Editing a minibinder against a DjlA N-terminal domain protein

The target is a protein from Xanthomonadales that contains a co-chaperone DjlA N-terminal domain, and the sequence used here may be just one domain of it. Its site is mostly helical, with small alanines lying among longer charged, polar and nonpolar side chains.

Target sequence: MGDEGFGGALRDLRSAMGGLFSGGTLDETQRVTVEVTFGLIGWLAKADSIVTSHEAEFANRLVEELNLPAKGKAIAQAAFLRGQHGKLDVADEVTRFLAQHPKGSPEISRLYDTLLRLVAADGRVFNRERVALETLTDAFGLPRSVIDARLTAIRGEAAG

Starting design, a 64-residue minibinder: SREEKLREALELHPIVSPWVKGLIREIIREYEERGGSEESVKEAMREVRELLEVFEEILEEILA

Structure prediction before any mutation:
Amino acid sequence: MGDEGFGGALRDLRSAMGGLFSGGTLDETQRVTVEVTFGLIGWLAKADSIVTSHEAEFANRLVEELNLPAKGKAIAQAAFLRGQHGKLDVADEVTRFLAQHPKGSPEISRLYDTLLRLVAADGRVFNRERVALETLTDAFGLPRSVIDARLTAIRGEAAG
Amino acid sequence: SREEKLREALELHPIVSPWVKGLIREIIREYEERGGSEESVKEAMREVRELLEVFEEILEEILA
């Protein structure tokens, strides 16, 4: 399957997260952001029964792009595993993330869009992935109609 | 036993083991760049221990 969309998704997430992750040690906001971001990526990898290593590969590249210190990388990788093994509560994780970011900040919408792009990367959304997207969308407090609108926009960009 | 499974995962898991080994090498490389003093070695060992604790904690949660 093609993965042309991953380069775009990686750049978007790096841009959204880079301003928060520049610097040496992780503060509480950075730690929560890392934990939630990578946990949700891993959780989506569990829902994507077709391409699990695909999400792990994306997560590894994101870790390197964020230039995290070794302990921060360990935190990110552990969070990915927790999500991949279904050991997190999506609503609780998104709530933790929203508590660390001002309402309306671009980091919130960029995280949501990046997660949708990751699911849409193989061009098909199976029922399990659809349910995962609905769960995620509910957690962000967005109407579920946003899912199809955003997927259509994402696919239009890739096709163009 | 669970302890044996945890140790095996850290050493042999196809995804976790390369991650752990890579991060340990990164820590050691930084210590060597600082001259390899006894103090820098102790700091590096503390960082490796903390890193292993992160992975051990998540592996215990996953195996439960």

Every structure and outcome here comes from computation, not from a laboratory measurement.

The starting binder meets the target with two helices. On the first, V16, W19, L23 and I27 cover a stretch from target A70 to L81. On the second, L51, V54 and F55 gather around target A74, while I58 and I62 continue toward target H85. Binder E26, E50 and E61 form salt bridges with target K73, K71 and R82, respectively. Each variant is made from, and compared with, the best design so far, called the parent.

1. What effect do V54L and E61L have on the binder's affinity for the target? Predicted affinity decreases. In the parent, V54 rests against target A74, while E61 pairs with target R82 and lies against K87. The variant cannot be placed reliably, so its contacts are unknown. Leucine at 61 cannot form a salt bridge, which is a plausible cost, but the reshaped side chain at 54 may also matter. The starting design remains the parent.

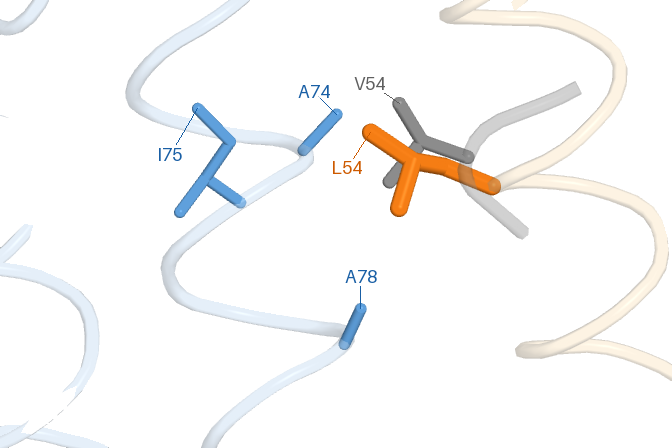
V54L is shown near target A74, I75 and A78, with the old side chain gray, the new one orange and target residues blue. Each close-up shows one of several predicted models, with close polar atoms joined by dashes; only those that persist from model to model count as bonds in the text.

2. What do W19Q and I62Y do to affinity? They are predicted to reduce it. The parent's W19 hydrogen-bonds to target N60 and also lies against Q77 and L81, while its I62 meets target L81 and H85. No dependable arrangement emerges for the variant. Glutamine gives up a broad ring and tyrosine adds one elsewhere, so either could upset the fit. Neither edit is kept.

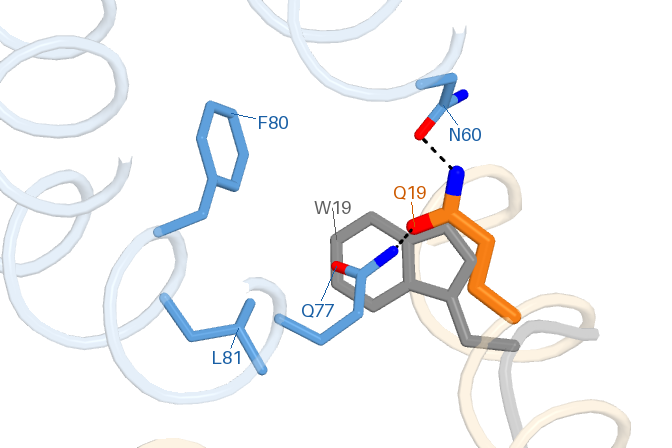
W19Q is shown with target N60, Q77, F80 and L81.

3. Is binding better after V54I, or not? Better, yes, in the prediction. Valine contacts target A74, whereas isoleucine reaches both A74 and K71, although binder L51 eases away from A74. Isoleucine keeps valine's branching near the backbone and adds a carbon, which probably fills space beside the nonpolar stem of the lysine. This variant becomes the parent.

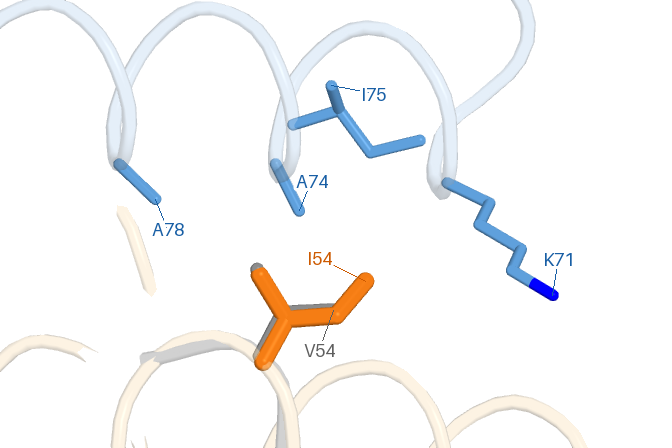
V54I is shown with target K71, A74, I75 and A78.

4. How does E50D affect affinity for the target? There is no discernible predicted effect. Glutamate on the binder's second helix forms a salt bridge with target K71, and the shorter aspartate does too. Lysine is long and flexible, so it can presumably accommodate the difference in reach. The parent keeps E50.

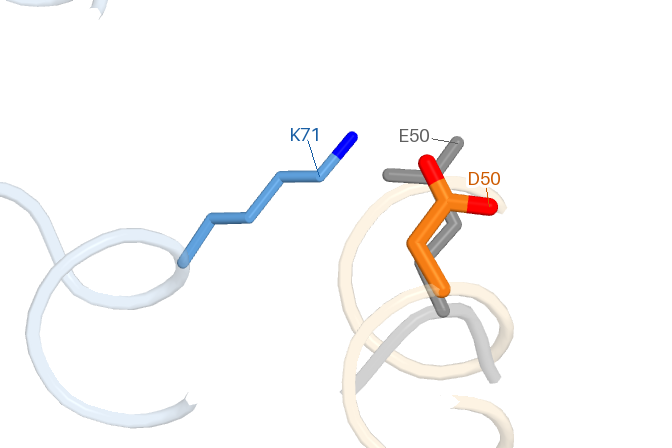
E50D is shown beside target K71.

5. It is a basic question, but what do W19R and I58A do to affinity? They reduce it, as modelled. In the current parent, W19 lies against target Q77 and L81. Arginine keeps Q77 and hydrogen-bonds to target N60, but leaves L81. Alanine at 58 also leaves L81, while retaining target A78 and R82. Elsewhere, binder L51 regains target A74 and binder E61 loses target K87. Uncovering the nonpolar L81 may cost more than the hydrogen bond returns. Both edits are dropped.

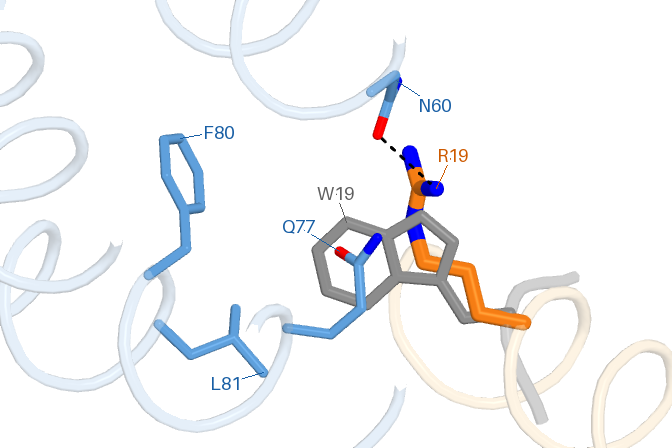
W19R is shown with target N60, Q77, F80 and L81.

6. Does binding improve with I15L and I58E? No, it is predicted to be far worse. Binder I15 only grazes target V51, but I58 sits among target A78, L81 and R82. The variant has no trustworthy placement. Burying a charge beside alanine and leucine is a likely penalty, even with an arginine nearby, though I15L may contribute. The parent stands.

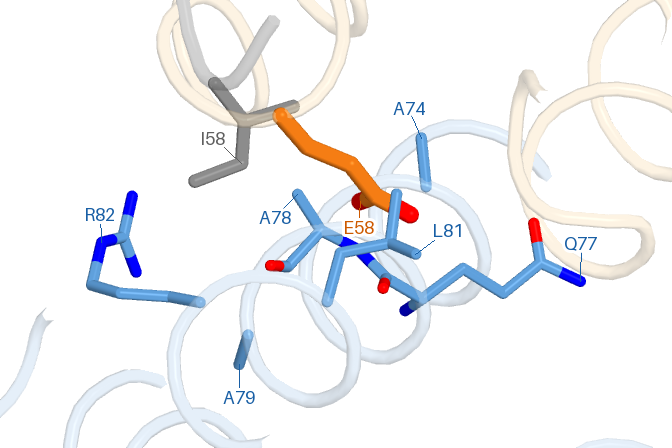
I58E is shown near target A78, L81 and R82, with the variant laid onto the parent's pose.

7. What is the effect of E50S and I54A on affinity? Computed affinity decreases sharply. Both parent residues engage target K71, E50 through its charge and I54 through nonpolar contact that extends to target A74. The new contacts are uncertain, but serine has no charge and alanine has little reach, so together they may release this lysine. Neither is carried forward.

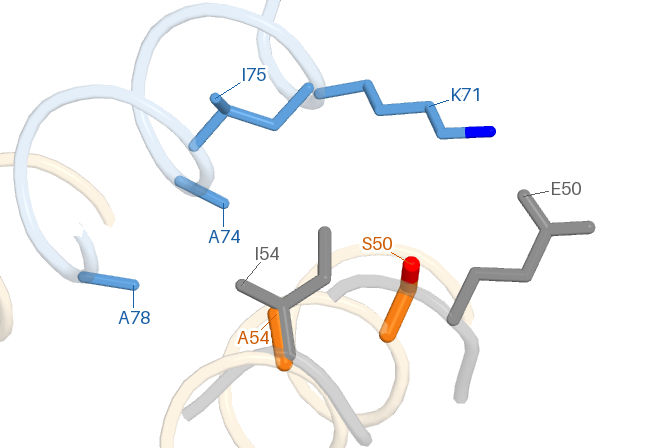
I54A and E50S are shown with target K71, A74, I75 and A78.

8. What happens to affinity with E61W and A64E? It is expected to fall a long way. Binder E61 pairs with target R82 and leans on K87, which the binder's last residue, A64, just brushes. No convincing complex is obtained for the variant. Replacing the salt bridge with a bulky ring may be the trouble, although the new acid at 64 is not tested alone. The parent is unchanged.

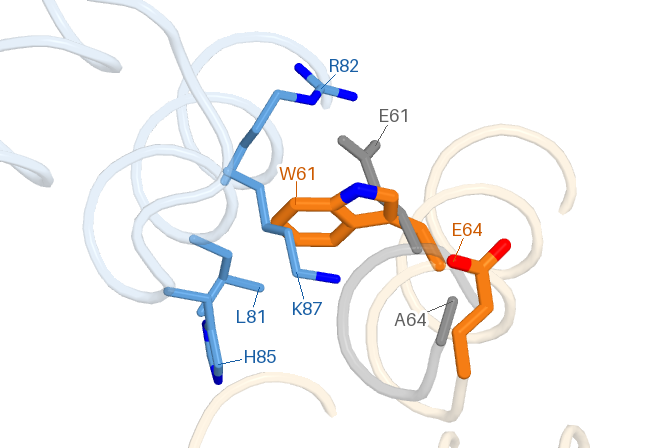
E61W and A64E are shown with target L81, R82, H85 and K87.

9. Is binding any better after I15W? No, the predicted binding is far worse. I15, on the binder's first helix, makes only glancing contact with target V51, and the variant cannot be positioned with confidence. So slight a contact does not explain the loss, though there may simply be no room for tryptophan. I15 stays.

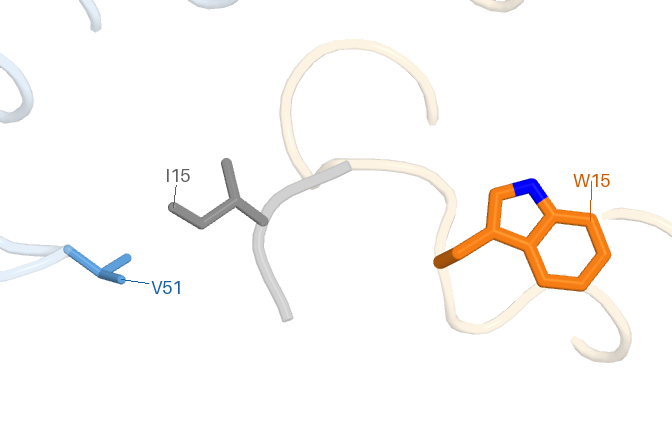
I15W is shown near target V51, with the variant laid onto the parent's pose.

10. How does affinity respond to E50F? Predicted affinity decreases. Phenylalanine still lies against target K71, but the glutamate's salt bridge is gone. Since aspartate keeps both the bridge and the parent's standing, the position appears to benefit more from negative charge than from added nonpolar surface. The parent retains E50.

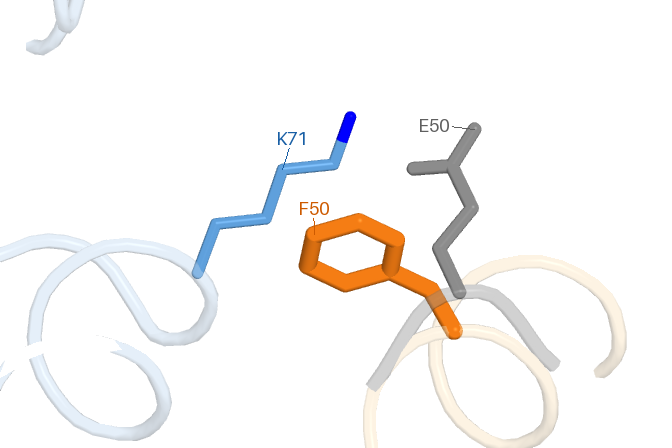
E50F is shown beside target K71.

11. What do L23W and L51E do to affinity? They greatly reduce it in the prediction. Binder L23 nestles among target A70, K73 and A74, and binder L51 lightly touches A74. Where the variant would sit is unclear. Small alanines let a helix approach closely, so tryptophan could crowd this patch, while glutamate could be poorly hydrated beside it. Both edits are left behind.

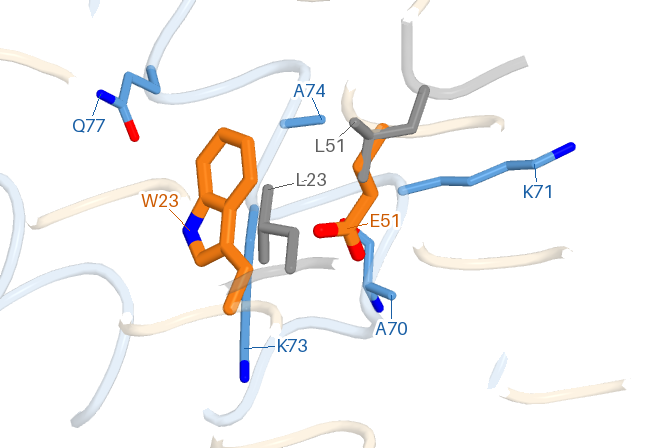
L23W and L51E are shown with target A70, K71, K73, A74 and Q77.

12. Is binding better with V16F, or not? It is not, and the computed loss is large. In this parent V16 only skims target L81, and no reliable contacts can be assigned to the phenylalanine. As at position 15, a light contact need not mean spare room: the ring may crowd either the target or the binder itself. V16 stays.

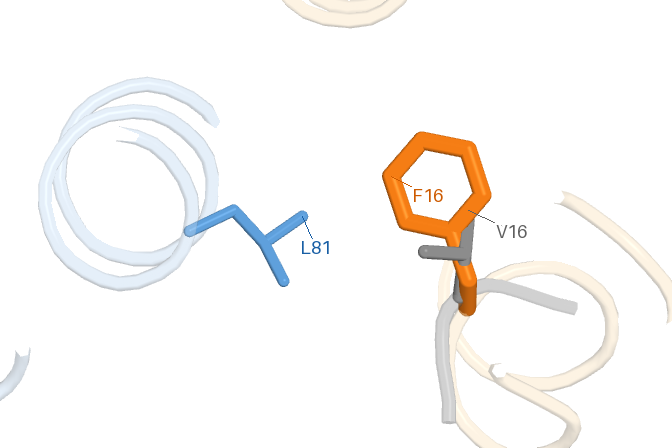
V16F is shown beside target L81.

13. What effect do E8L and A64N have on affinity? Predicted affinity increases. E8, on the first helix, has no lasting target contact, while leucine there just reaches target H85. At the binder's tail, asparagine gives up alanine's faint touch on target K87, and elsewhere binder I58 loses target L81. These contacts do not explain the gain, and neither edit can be credited alone. Both pass into the new parent.

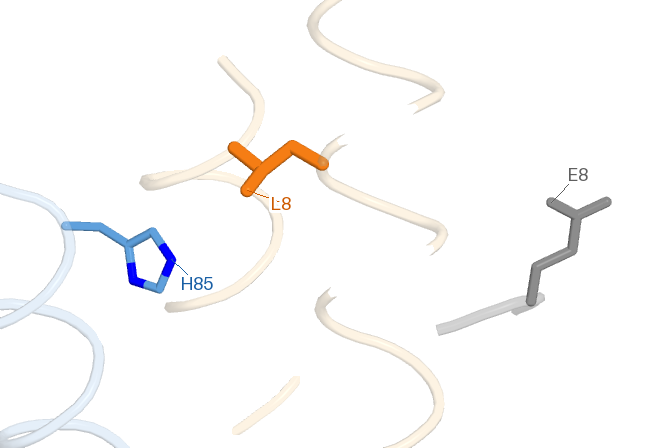
E8L is shown near target H85, with the earlier binder laid onto the variant's pose.

14. What does H13N do to affinity for the target? It is predicted to reduce it greatly. Binder H13 has no persistent contact with the target, yet the variant has no dependable placement. The contacts offer no explanation, though histidine might help maintain the shape of the first helix. The parent keeps H13.

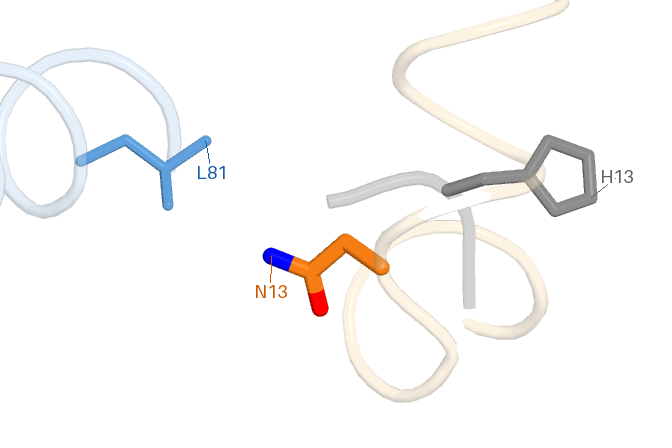
H13N is shown with target L81, with the variant laid onto the parent's pose.

15. Is binding better after P18R and L51V? Yes, it is modelled as better. Neither proline nor arginine at 18 engages the target steadily. At 51, leucine only brushes target A70 and A74, whereas valine settles against A74, and binder E50 now lies along target K71 as well as pairing with it. The smaller side chain may allow a closer fit, while replacing proline may steady the first helix. Their shares cannot be separated, and both edits join the parent.

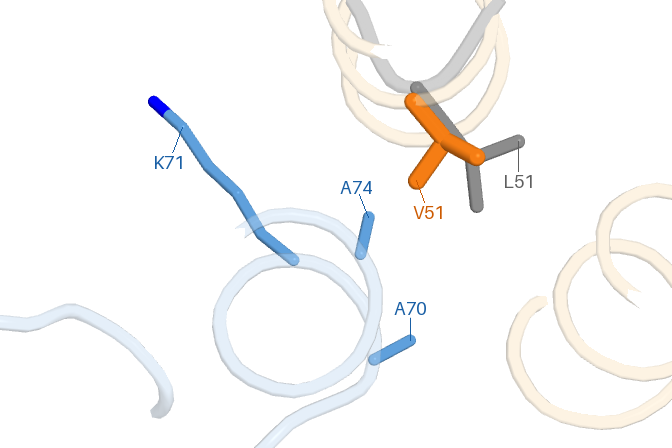
L51V is shown with target A70, K71 and A74.

16. How do W19L and S40N affect affinity? Predicted affinity decreases steeply. Position 19 moves from target Q77 and L81 to K73 and A74, while position 40 has no steady target contact before or after. Binder L23 loses K73 and A74, and E26 loses its salt bridge. Meanwhile binder E11 hydrogen-bonds to target H85, and binder L12 and I15 meet target L81 and Q77, respectively. This suggests that the first helix slips along the site into a poorer position. Neither edit is kept.

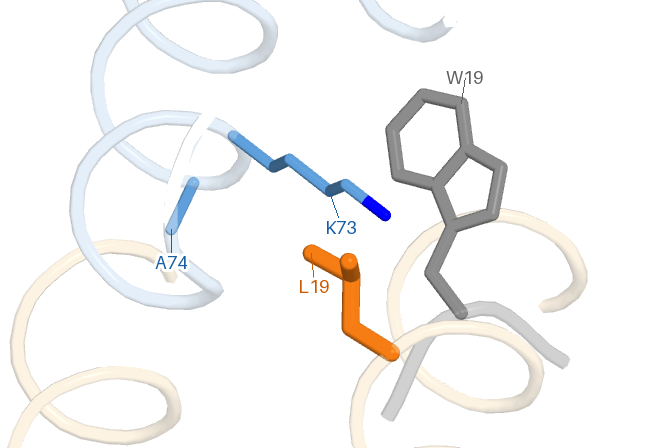
W19L is shown near target K73 and A74, with the earlier binder laid onto the variant's pose.

17. And what does W19L do to affinity when paired with I58A? The pair leaves predicted affinity about where it is. Leucine at 19 keeps target Q77 but loses L81, and alanine at 58 keeps target A78 but loses R82. Binder E26, F55 and I62 gain contact with target K73, A78 and R82, respectively, while binder L23, I54 and E61 lose it with A70, K71 and K87. The gains may offset the losses, so W19L seems to depend on its company. The parent stays as it is.

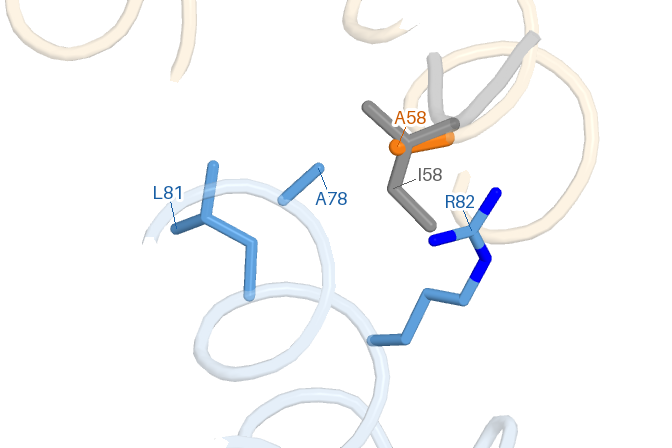
I58A is shown with target A78, L81 and R82.

18. Do W19Q and L23D make binding better, or not? No, it is predicted to be worse. Glutamine at 19 keeps target Q77 but not L81. Aspartate at 23 keeps target A74 but not A70 or K73, and binder I54 loses target K71. A short, charged side chain probably covers the alanine patch poorly, although W19Q may share the cost. Both edits are dropped.

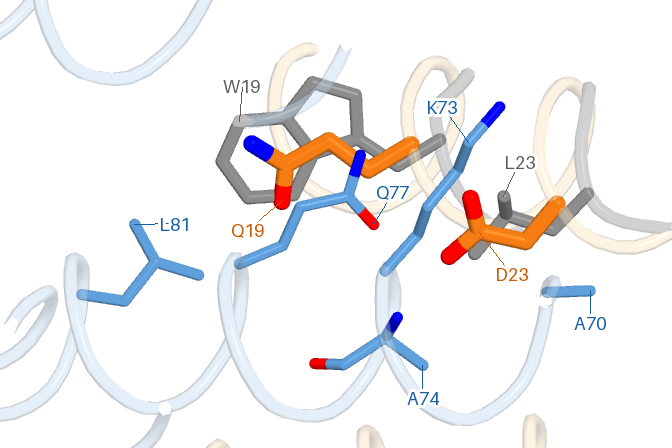
L23D and W19Q are shown with target A70, K73, A74, Q77 and L81.

19. What is the effect of L12W on affinity? Computed affinity decreases. In this parent L12 rests against target H85, whereas tryptophan finds no steady partner. Binder I58 regains target L81, but binder E61 lies less closely against target R82. The larger ring apparently cannot use the spot that leucine occupies. L12 stays.

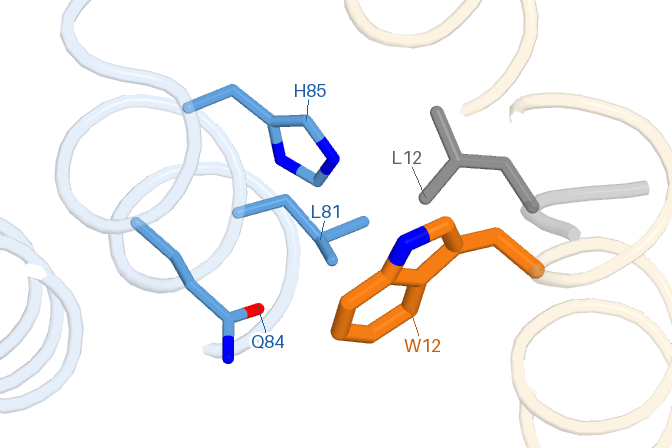
L12W is shown with target L81, Q84 and H85.

The best design overall is variant 15, which carries E8L, P18R, L51V, V54I and A64N. It is predicted to bind far better than the starting design, and its interface is modelled with confidence.

Final sequence: SREEKLRLALELHPIVSRWVKGLIREIIREYEERGGSEESVKEAMREVREVLEIFEEILEEILN

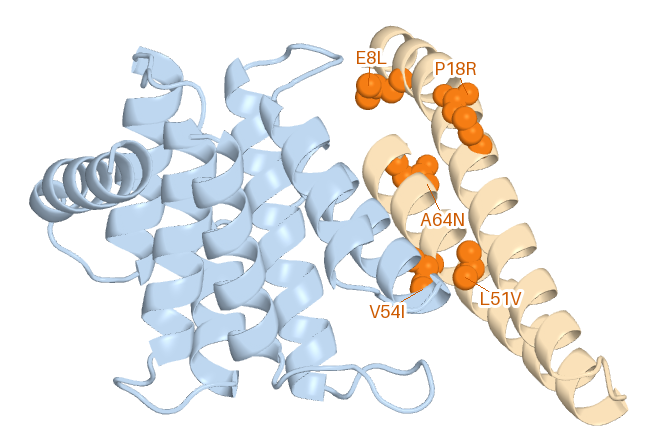
The whole final complex is shown with the target pale blue, the binder pale orange and the side chains that differ from the start as orange spheres.

For this target, the predictions favor close nonpolar coverage of its A70, A74 and A78, supplied by binder L23, I27, V51, I54, F55 and I58. Isoleucine at 54 is the only gain traced to a single edit. Valine at 51 is favored together with arginine at 18, as is leucine at 8 with asparagine at 64. Binder W19 covers target Q77 and L81, and the aliphatic L12 and I62 meet target H85. W19 and I58 are sound defaults, though leucine and alanine can replace them as a pair.

Around this patch, the predictions favor acids at binder 26, 50 and 61, facing target K73, K71 and R82. The evidence is clearest at 50, where either acid serves, while 26 rests on its modelled contacts alone. They disfavor large aromatic rings at 12, 15 and 16, and asparagine in place of H13. Less certainly, because the edits come in pairs, they also argue against acids at 23, 51 or 58, tryptophan at 23, glutamine or arginine at 19, alanine at 54, and giving up the charge at 61.